Scientist: How does a small helical binder cover a surface where greasy aromatic rings lie among charged and polar groups? That is the problem posed by this site on the competence protein ComK from Mesobacillus maritimus.

The target sequence is: MVILQRYIIKGNMRYMVGLSRGTRCYTLVSEGKREFLVQQTPEKIIEETCSYFGFDFQGALKAAGKILENDKLGAFLVDPNDTICLFSSKSPLRSDSYFINVQHVHFLEETGCETKVVFNTGQMVTIPTRKVHLLARNNAAKKLRRVLLERNSSNESFFNRSYSEYHFCRETGKYMLKEDEFDNN

The starting minibinder, 70 residues long, is: NDDDEDDEGEVLSEEFLNSAPGQKVYQDFKRELRRIIEENGSISARAARRLTRKYIRKMNKAMRKWRAAQ

This is the structural model for those sequences.
């Protein structure tokens, strides 16, 4: 298994979880069709990902709390460009927490006192927490992501007014100068 | 710095959009879009959306500074 020194969370990351070995902490990452270890805590990975995009993890938690009107739900944004939102199985500051990308979750299934997360690909992970708690956090992350996508769409609408000055060619998928100015003669 | 901590993108307020700094960012966007189309003949829908998102981020940063100055 490959061990990375650093990792920036990508949109195809499904989940990650901290693993302690002696005095060292690693993070197991499930991304696409591979799993690998990172020689960083989950919190450090999240902090570096947020920093990469120009904000900090505490700010992401605070903003999510405002949107959700509850700051205890463990859901937060890590990538504002692709609107990647995670939720955590425990406190987001715990190294033994699972961090799950809400985009990839298909459904949750109760399994004893644990919860099986089934992803859209059919891949699964069983998390040592009860379904009622994990479902609440999953739903919070879904709401957070939906609100952020709606805000992005609203802001895009304001800028999209400028595109009315141009022709959109459906055959090429491109905006160009209005053709009427060239074809009148 | 200490003021650039929240980057989740908020809805741009009408008050800010009508302010001088909001209008400046918007006019910069309009100029850049026009420049690309005039230089290249066109811009793809994907590239246009990417440009729009770049300027939404710039607008949000400007709005945070503007709010801090209120």
């Amino acid at each position: 298994m490959v061990i990375l020194q650093r990792y920036i969370i990508k949109g195809n990351m499904r989940y990650m979880v901290g693993l302690s070995r002696g005095t060292r902490c690693y993070t197991l990452v499930s991304e696409g069709k591979r799993e690998f270890l990172v020689q960083q805590t989950p919190e450090k990975i999240i902090e570096e990902t947020c920093s990469y995009f120009g904000f900090d993890f505490q700010g992401a938690l605070k903003a999510a709390g405002k949107i959700l009107e509850n700051d205890k739900l463990g859901a937060f944004l890590v990538d504002p460009n692709d609107t990647i939102c995670l939720f955590s199985s425990k406190s987001p500051l715990r190294s033994d927490s699972y961090f799950i990308n809400v985009q990839h979750v298909h459904f949750l299934e109760e399994t004893g006192c644990e919860t099986k997360v089934v992803f859209n690909t059919g891949q699964m992970v069983t998390i040592p927490t009860r379904k009622v708690h994990l479902l609440a956090r999953n739903n919070a992350a879904k709401k957070l992501r939906r609100v952020l996508l709606e805000r992005n769409s609203s802001n895009e609408s304001f800028f999209n007014r400028s595109y009315s000055e141009y022709h959109f060619c459906r055959e090429t998928g491109k905006y160009m100068l209005k053709e009427d100015e060239f074809d009148n003669n | 710095n200490d003021d650039d901590e929240d980057d989740e993108g908020e809805v741009l307020s009408e008050e800010f959009l009508n302010s001088a700094p909001g209008q400046k960012v918007y006019q910069d966007f309009k100029r850049e879009l026009r420049r690309i189309i005039e230089e290249n003949g066109s811009i793809s829908a994907r590239a246009a959306r990417r440009l729009t998102r770049k300027y939404i981020r710039k607008m949000n940063k400007a709005m945070r500074k503007w709010r801090a100055a209120q």

Colleague: It has to bury the rings without stranding the polar groups. Every structure and effect on binding here is a model's prediction, not a measurement. Each design is compared with the incumbent, the best so far, and mutations are always in the binder.

Scientist: Take K30->L, L33->T and I43->Y together. K30 forms a salt bridge with target E165, L33 rests on target Y163 and Y166, and I43 pairs backbones with target Y175.

Colleague: The predicted effect is strongly negative, with no reliable bound structure. Losing a charge pair and shrinking a hydrophobic side chain could both matter, but their effects can't be separated.

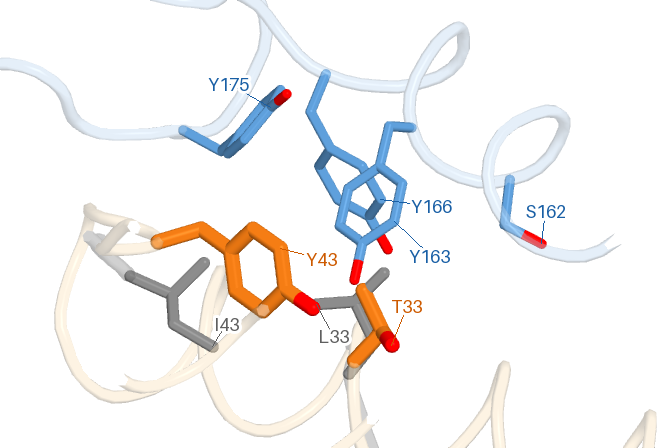
I43->Y and L33->T overlaid on the earlier pose near target Y163, Y166 and Y175, with old side chains gray, new ones orange and target residues blue. These views use one predicted model apiece and draw its polar contacts as dashes; a bond that most other predictions lack is treated as absent in the text.

Scientist: What about E5->D, F29->Y and T52->D? E5 is near the like-charged target D56. F29 contacts target F159 and Y163, while T52 contacts target E156 and F159 and hydrogen-bonds to Y163.

Colleague: This is expected to be a far weaker binder, and the model cannot place it confidently. A carboxylate beside target E156 and F159 is a plausible culprit, though it isn't tested alone.

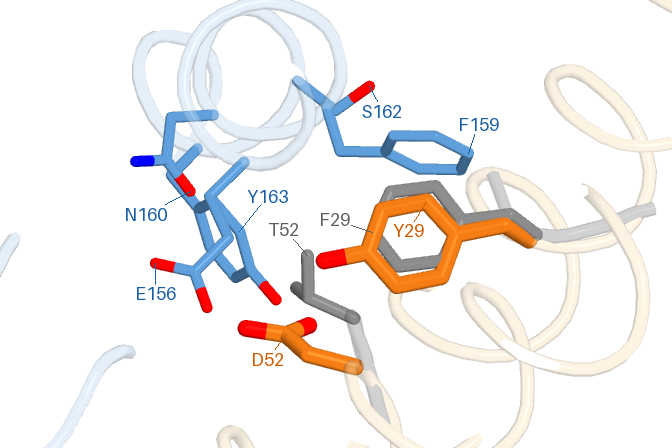
F29->Y and T52->D overlaid on the earlier pose near target E156, F159 and Y163.

Scientist: A45, in helix 4, makes a backbone hydrogen bond with target G173. What does A45->L do?

Colleague: It is predicted to be harmless but no improvement, so the starting design stays. Leucine keeps the bond and adds packing against target Y175, which apparently counts for little.

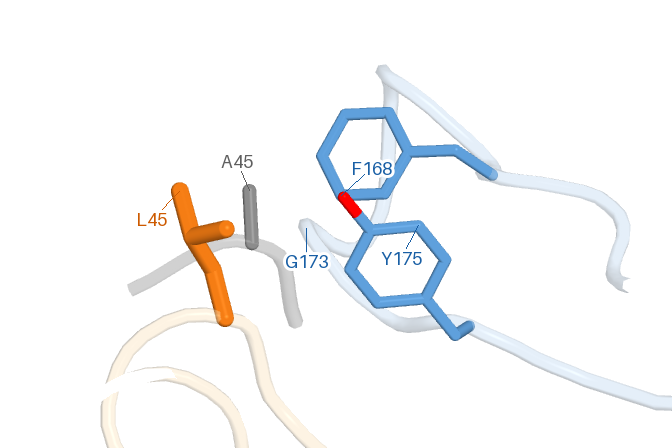
A45->L with target F168, G173 and Y175.

Scientist: Near the N-terminus, consider D4->F, E8->A and V11->L. D4 only grazes target G54 and F55, E8 target L77, and V11 target R151, S154 and N155.

Colleague: The combination is predicted to boost binding and becomes the incumbent. F4 lies against target D56, while A8 and L11 make only glancing contacts. Shedding acidic groups near D56 may contribute, but this comparison credits no single mutation.

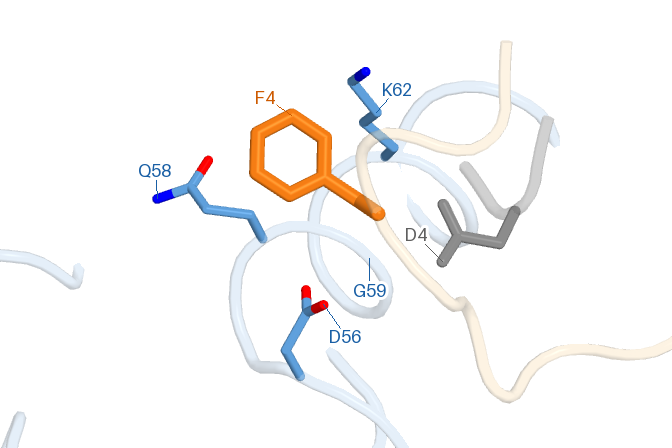
D4->F near target D56, G59 and K62, with the old binder overlaid on the new pose.

Scientist: In that incumbent, D7 of helix 1 sits against target F55, A60 and L77. And D7->N?

Colleague: It is expected to help, and is carried forward. N7 contacts target F53 and G54 and hydrogen-bonds to the G54 backbone. A neutral amide probably suits this nonpolar patch better than a charge, and it can donate a hydrogen bond, which aspartate cannot.

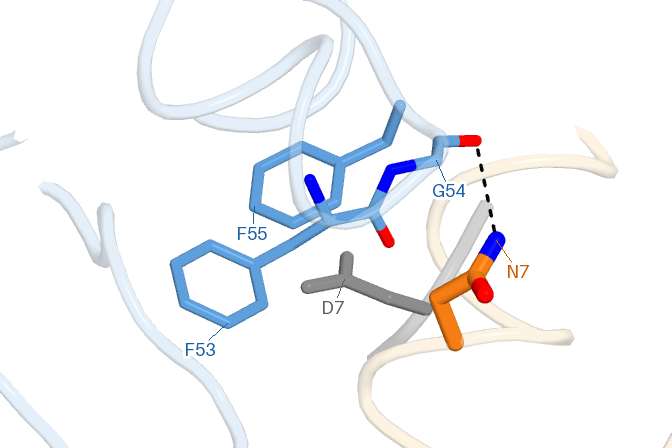
D7->N near target F53, G54 and F55, with the old binder overlaid on the new pose.

Scientist: How about L33->F, I37->V and A48->M? L33 touches target Y163 and Y166, I37 touches target Y166, M176 and L177, and A48 nestles against target Y163 and Y175.

Colleague: They are predicted to diminish binding sharply, leaving no trustworthy pose. All remain hydrophobic, which suggests that shape matters around these tyrosines as well as greasiness.

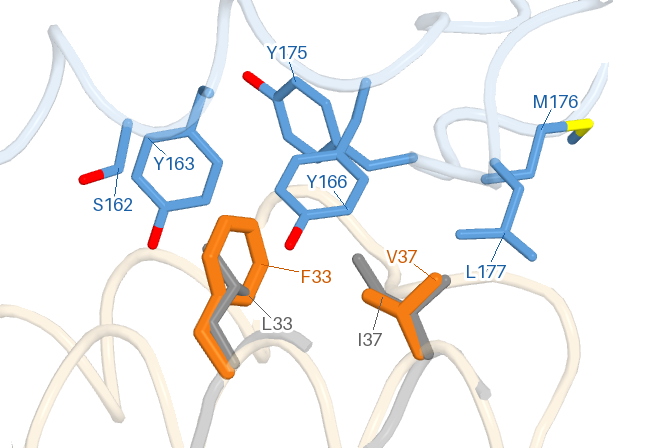
I37->V and L33->F overlaid on the earlier pose near target Y163, Y166, M176 and L177.

Scientist: E10, in a loop, hydrogen-bonds to target N155 through its backbone. What happens with E10->R?

Colleague: The predicted effect is positive, making this the incumbent. R10 keeps that bond, while elsewhere the binder loses contacts, including the salt bridge from R53 to target E156. The contacts don't explain the gain.

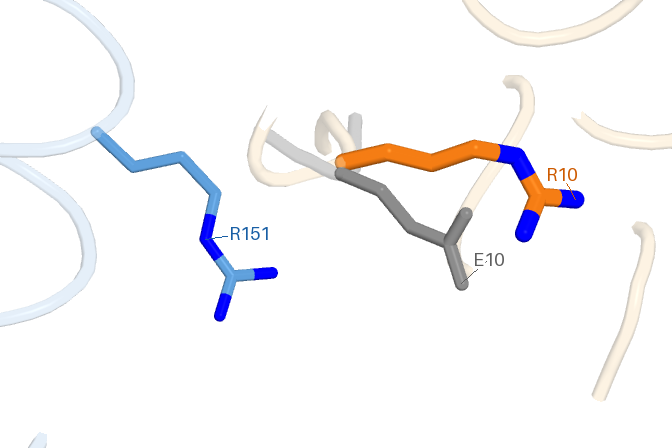
E10->R with target R151.

Scientist: Now N7->D, N18->A and A45->G. N7 bonds to target G54, N18 has no lasting target contact, and A45 bonds to target G173.

Colleague: Together they are expected to hurt badly. G45 keeps its backbone bond and A18 stays clear of the target, but D7 loses the G54 bond and merely brushes target P80. That points tentatively to position 7.

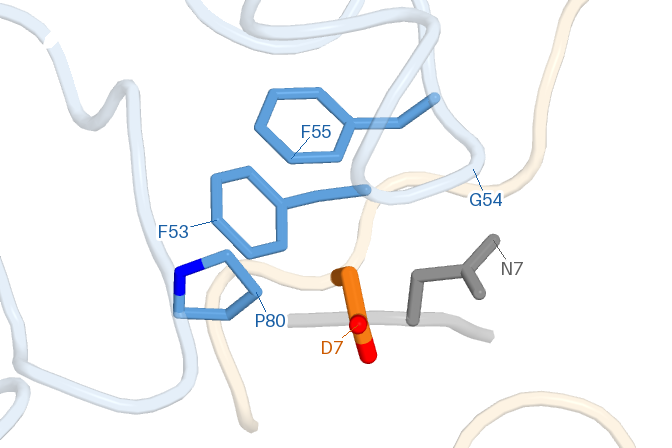
N7->D with target F53, G54, F55 and P80.

Scientist: And N7->D alone, replacing the amide that bonds to target G54?

Colleague: It is predicted to be very harmful by itself. D7 has no lasting contact, binder D3 leaves target F55, and binder F4 leaves target G59 and A60. The amide seems to hold helix 1 in place.

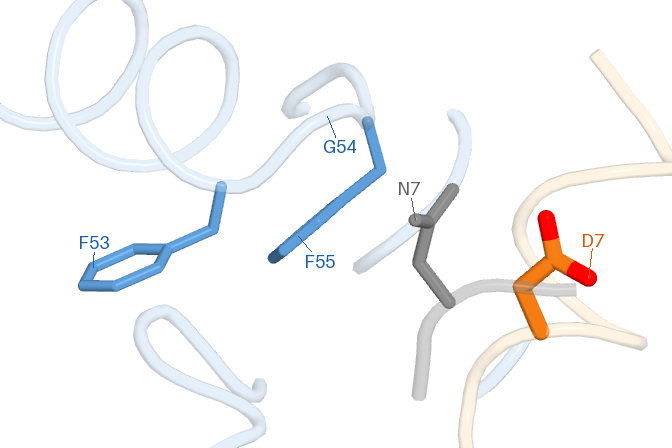
N7->D with target F53, G54 and F55.

Scientist: Suppose N7->D comes with L12->F and A45->G. L12 rests on target N155, and the other positions bond to target G54 and G173 as before.

Colleague: This design is expected to be a much weaker binder. F12 contacts N155 and makes a backbone bond to it, and G45 keeps its bond, but D7 hardly reaches G54. N7->D could account for the loss, so we learn little about its companions.

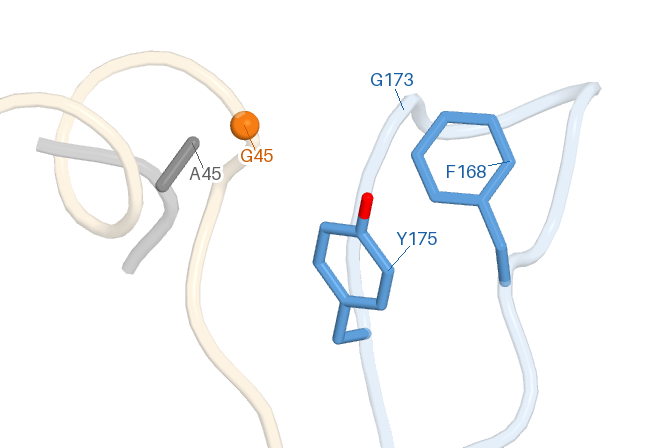
A45->G with target F168, G173 and Y175.

Scientist: Then what does A45->G do alone, at the backbone link to target G173?

Colleague: The predicted effect is neutral, and the incumbent stands. Glycine, alanine and leucine all keep that link, so the backbone appears to do the work here.

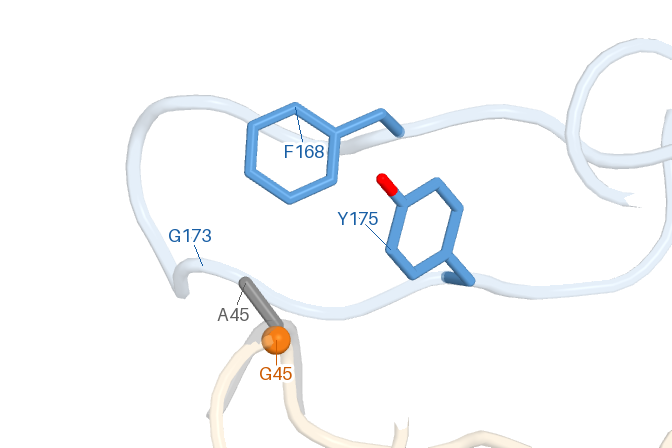
A45->G with target F168, G173 and Y175.

Scientist: And L12->F alone, where the leucine lies against target N155?

Colleague: It is predicted to diminish binding greatly. F12 still touches N155, but binder D3 loses target F55, and binder F4 loses target G59 and A60. The bulkier ring may shift the loop and unseat helix 1.

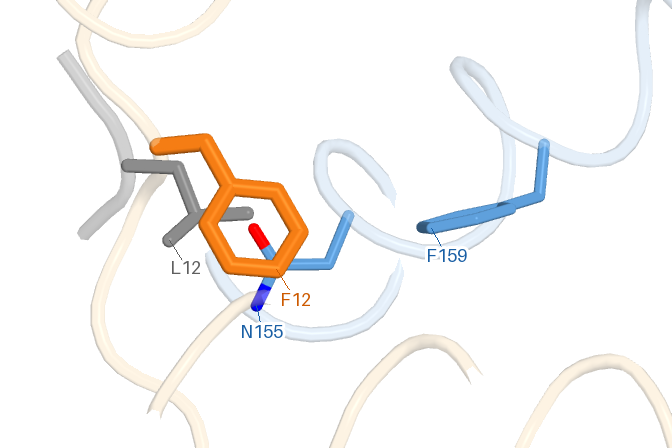
L12->F with target N155 and F159.

Scientist: What if L12->F is joined by N18->A and N60->F? L12 contacts target N155, N60 only skims it, and N18 has no regular partner.

Colleague: The predicted effect is heavily negative, and no dependable complex emerges. L12->F may be enough to explain that, leaving the other mutations unjudged.

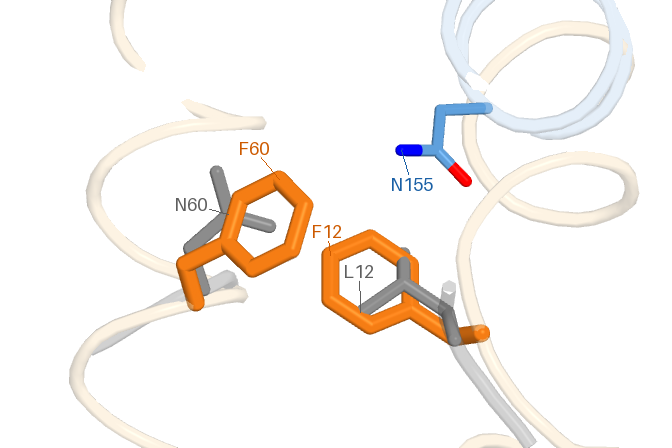
L12->F and N60->F overlaid on the earlier pose near target N155.

Scientist: Consider F4->Y, R34->E and A48->F. F4 now contacts target F55, G59, A60, A63 and L77. R34 lies on target Y166 and pairs with target E181, and A48 touches target Y163 and Y175.

Colleague: These are expected to hurt severely, with the binder's placement uncertain. A hydroxyl in a nonpolar patch, an acid facing E181 and a ring in alanine's space are all possible causes. Both designs that enlarge A48 fare poorly, though each has other mutations.

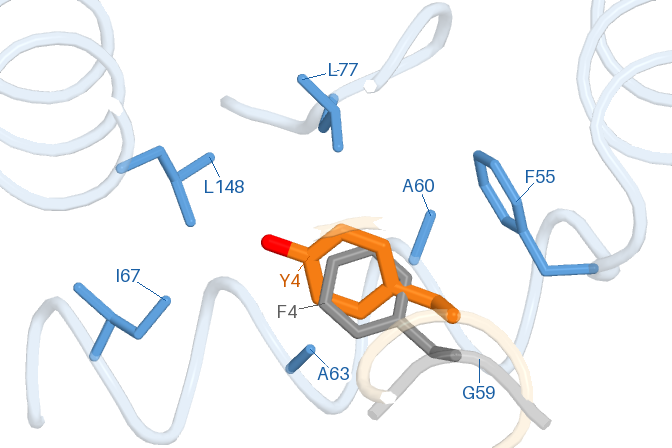
F4->Y with target F55, G59, A60, A63 and L77.

Scientist: How do P21->A, G22->A and N60->F fare? P21 and G22, in helix 3, make no sustained target contact, and N60 skims target N155.

Colleague: They are predicted to be helpful, and this becomes the incumbent. The new residues add no firm contacts, but helix 1 shifts: F4 trades target G59 and A60 for D56, and E5 meets target K62 and A63. Alanine may steady helix 3 better than proline and glycine, although no mutation is isolated.

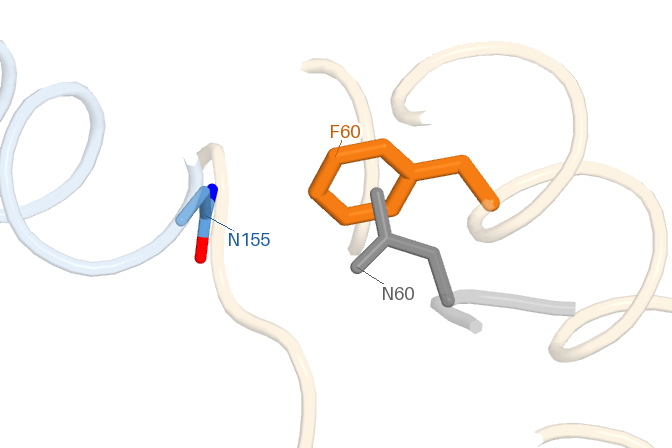
N60->F with target N155.

Scientist: Here R10 lies along target L77, P80 and L148, hydrogen-bonds to target N152, and keeps its backbone bond to target N155. What about R10->H?

Colleague: That is expected to be a weaker binder. Histidine retains P80, L148 and the backbone bond but loses L77 and N152. Arginine's long chain and polar tip probably span a distance that histidine, like the original glutamate, cannot.

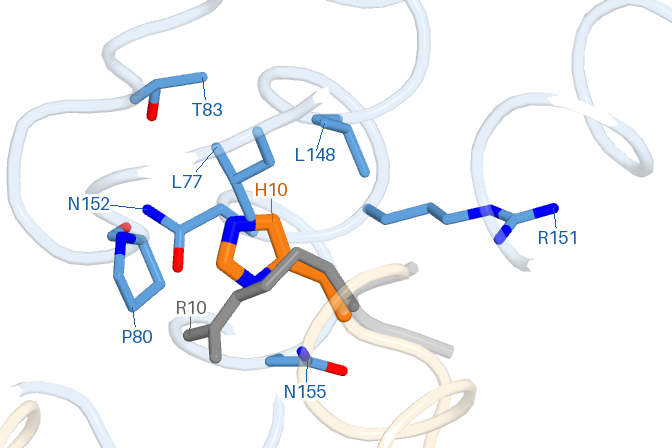
R10->H with target L77, P80, L148, N152 and N155.

Scientist: Next door, L11 leans on target R151. What does L11->V do?

Colleague: It is predicted to be harmful. Valine scarcely reaches R151, binder R10 loses target L77, and binder R53 loses target N81. Leucine's extra length likely helps seat the loop.

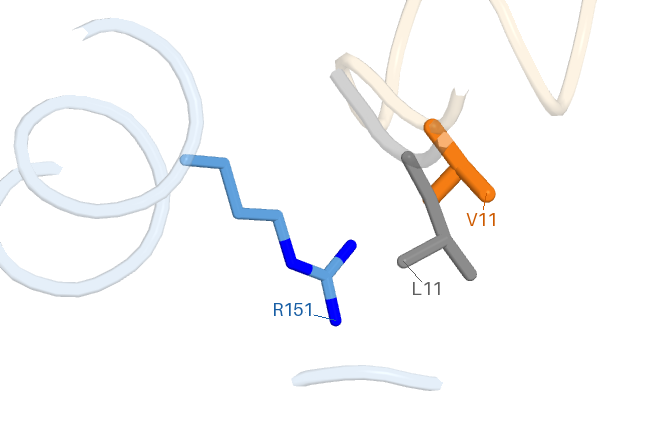
L11->V with target R151.

Scientist: R34, in helix 3, contacts target Y166 and L177, hydrogen-bonds to Y166 and forms a salt bridge with target E181. And R34->N?

Colleague: Predicted binding is about unchanged, so the incumbent stays. N34 keeps only the hydrogen bond to Y166, suggesting that the salt bridge and packing are dispensable.

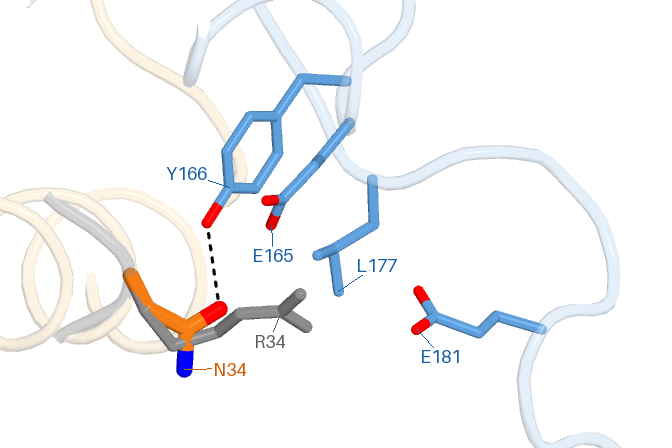
R34->N with target Y166, L177 and E181.

Scientist: Which design is best overall?

Colleague: The one carrying D4->F, D7->N, E8->A, E10->R, V11->L, P21->A, G22->A and N60->F. It is expected to be a far stronger binder than the start, and its interface is modelled with confidence.

Its sequence is: NDDFEDNAGRLLSEEFLNSAAAQKVYQDFKRELRRIIEENGSISARAARRLTRKYIRKMFKAMRKWRAAQ

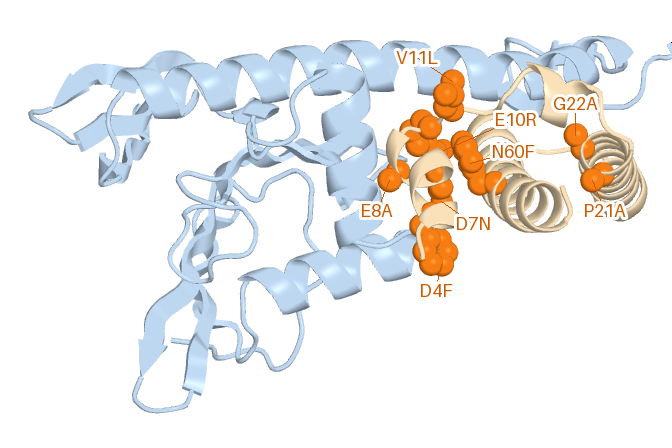
The final complex, with the target pale blue, the binder pale orange and side chains that differ from the start as orange spheres.

Scientist: So what does this target want from a binder?

Colleague: The predictions favor a closely fitted, largely hydrophobic face over target F158, F159, Y163 and Y166, supplied by binder Y26, F29, L33, I37, A48, T52 and I56. Designs that alter this core fare badly, although the evidence comes from grouped mutations. Binder I43 and A45 add backbone bonds to target Y175 and G173, and the side chains at 45 and 34 have some freedom.

Near the N-terminus, the predictions favor a neutral amide at 7 for the target backbone around G54, arginine at 10 reaching target L77 and N152, and leucines at 11 and 12 against target R151 and N155. F4, A8, A21, A22 and F60 are supported only in combination. They disfavor aspartate at 7, glutamate or histidine at 10, valine at 11 and phenylalanine at 12, and they suggest caution with added bulk or charge against the target's aromatic rings.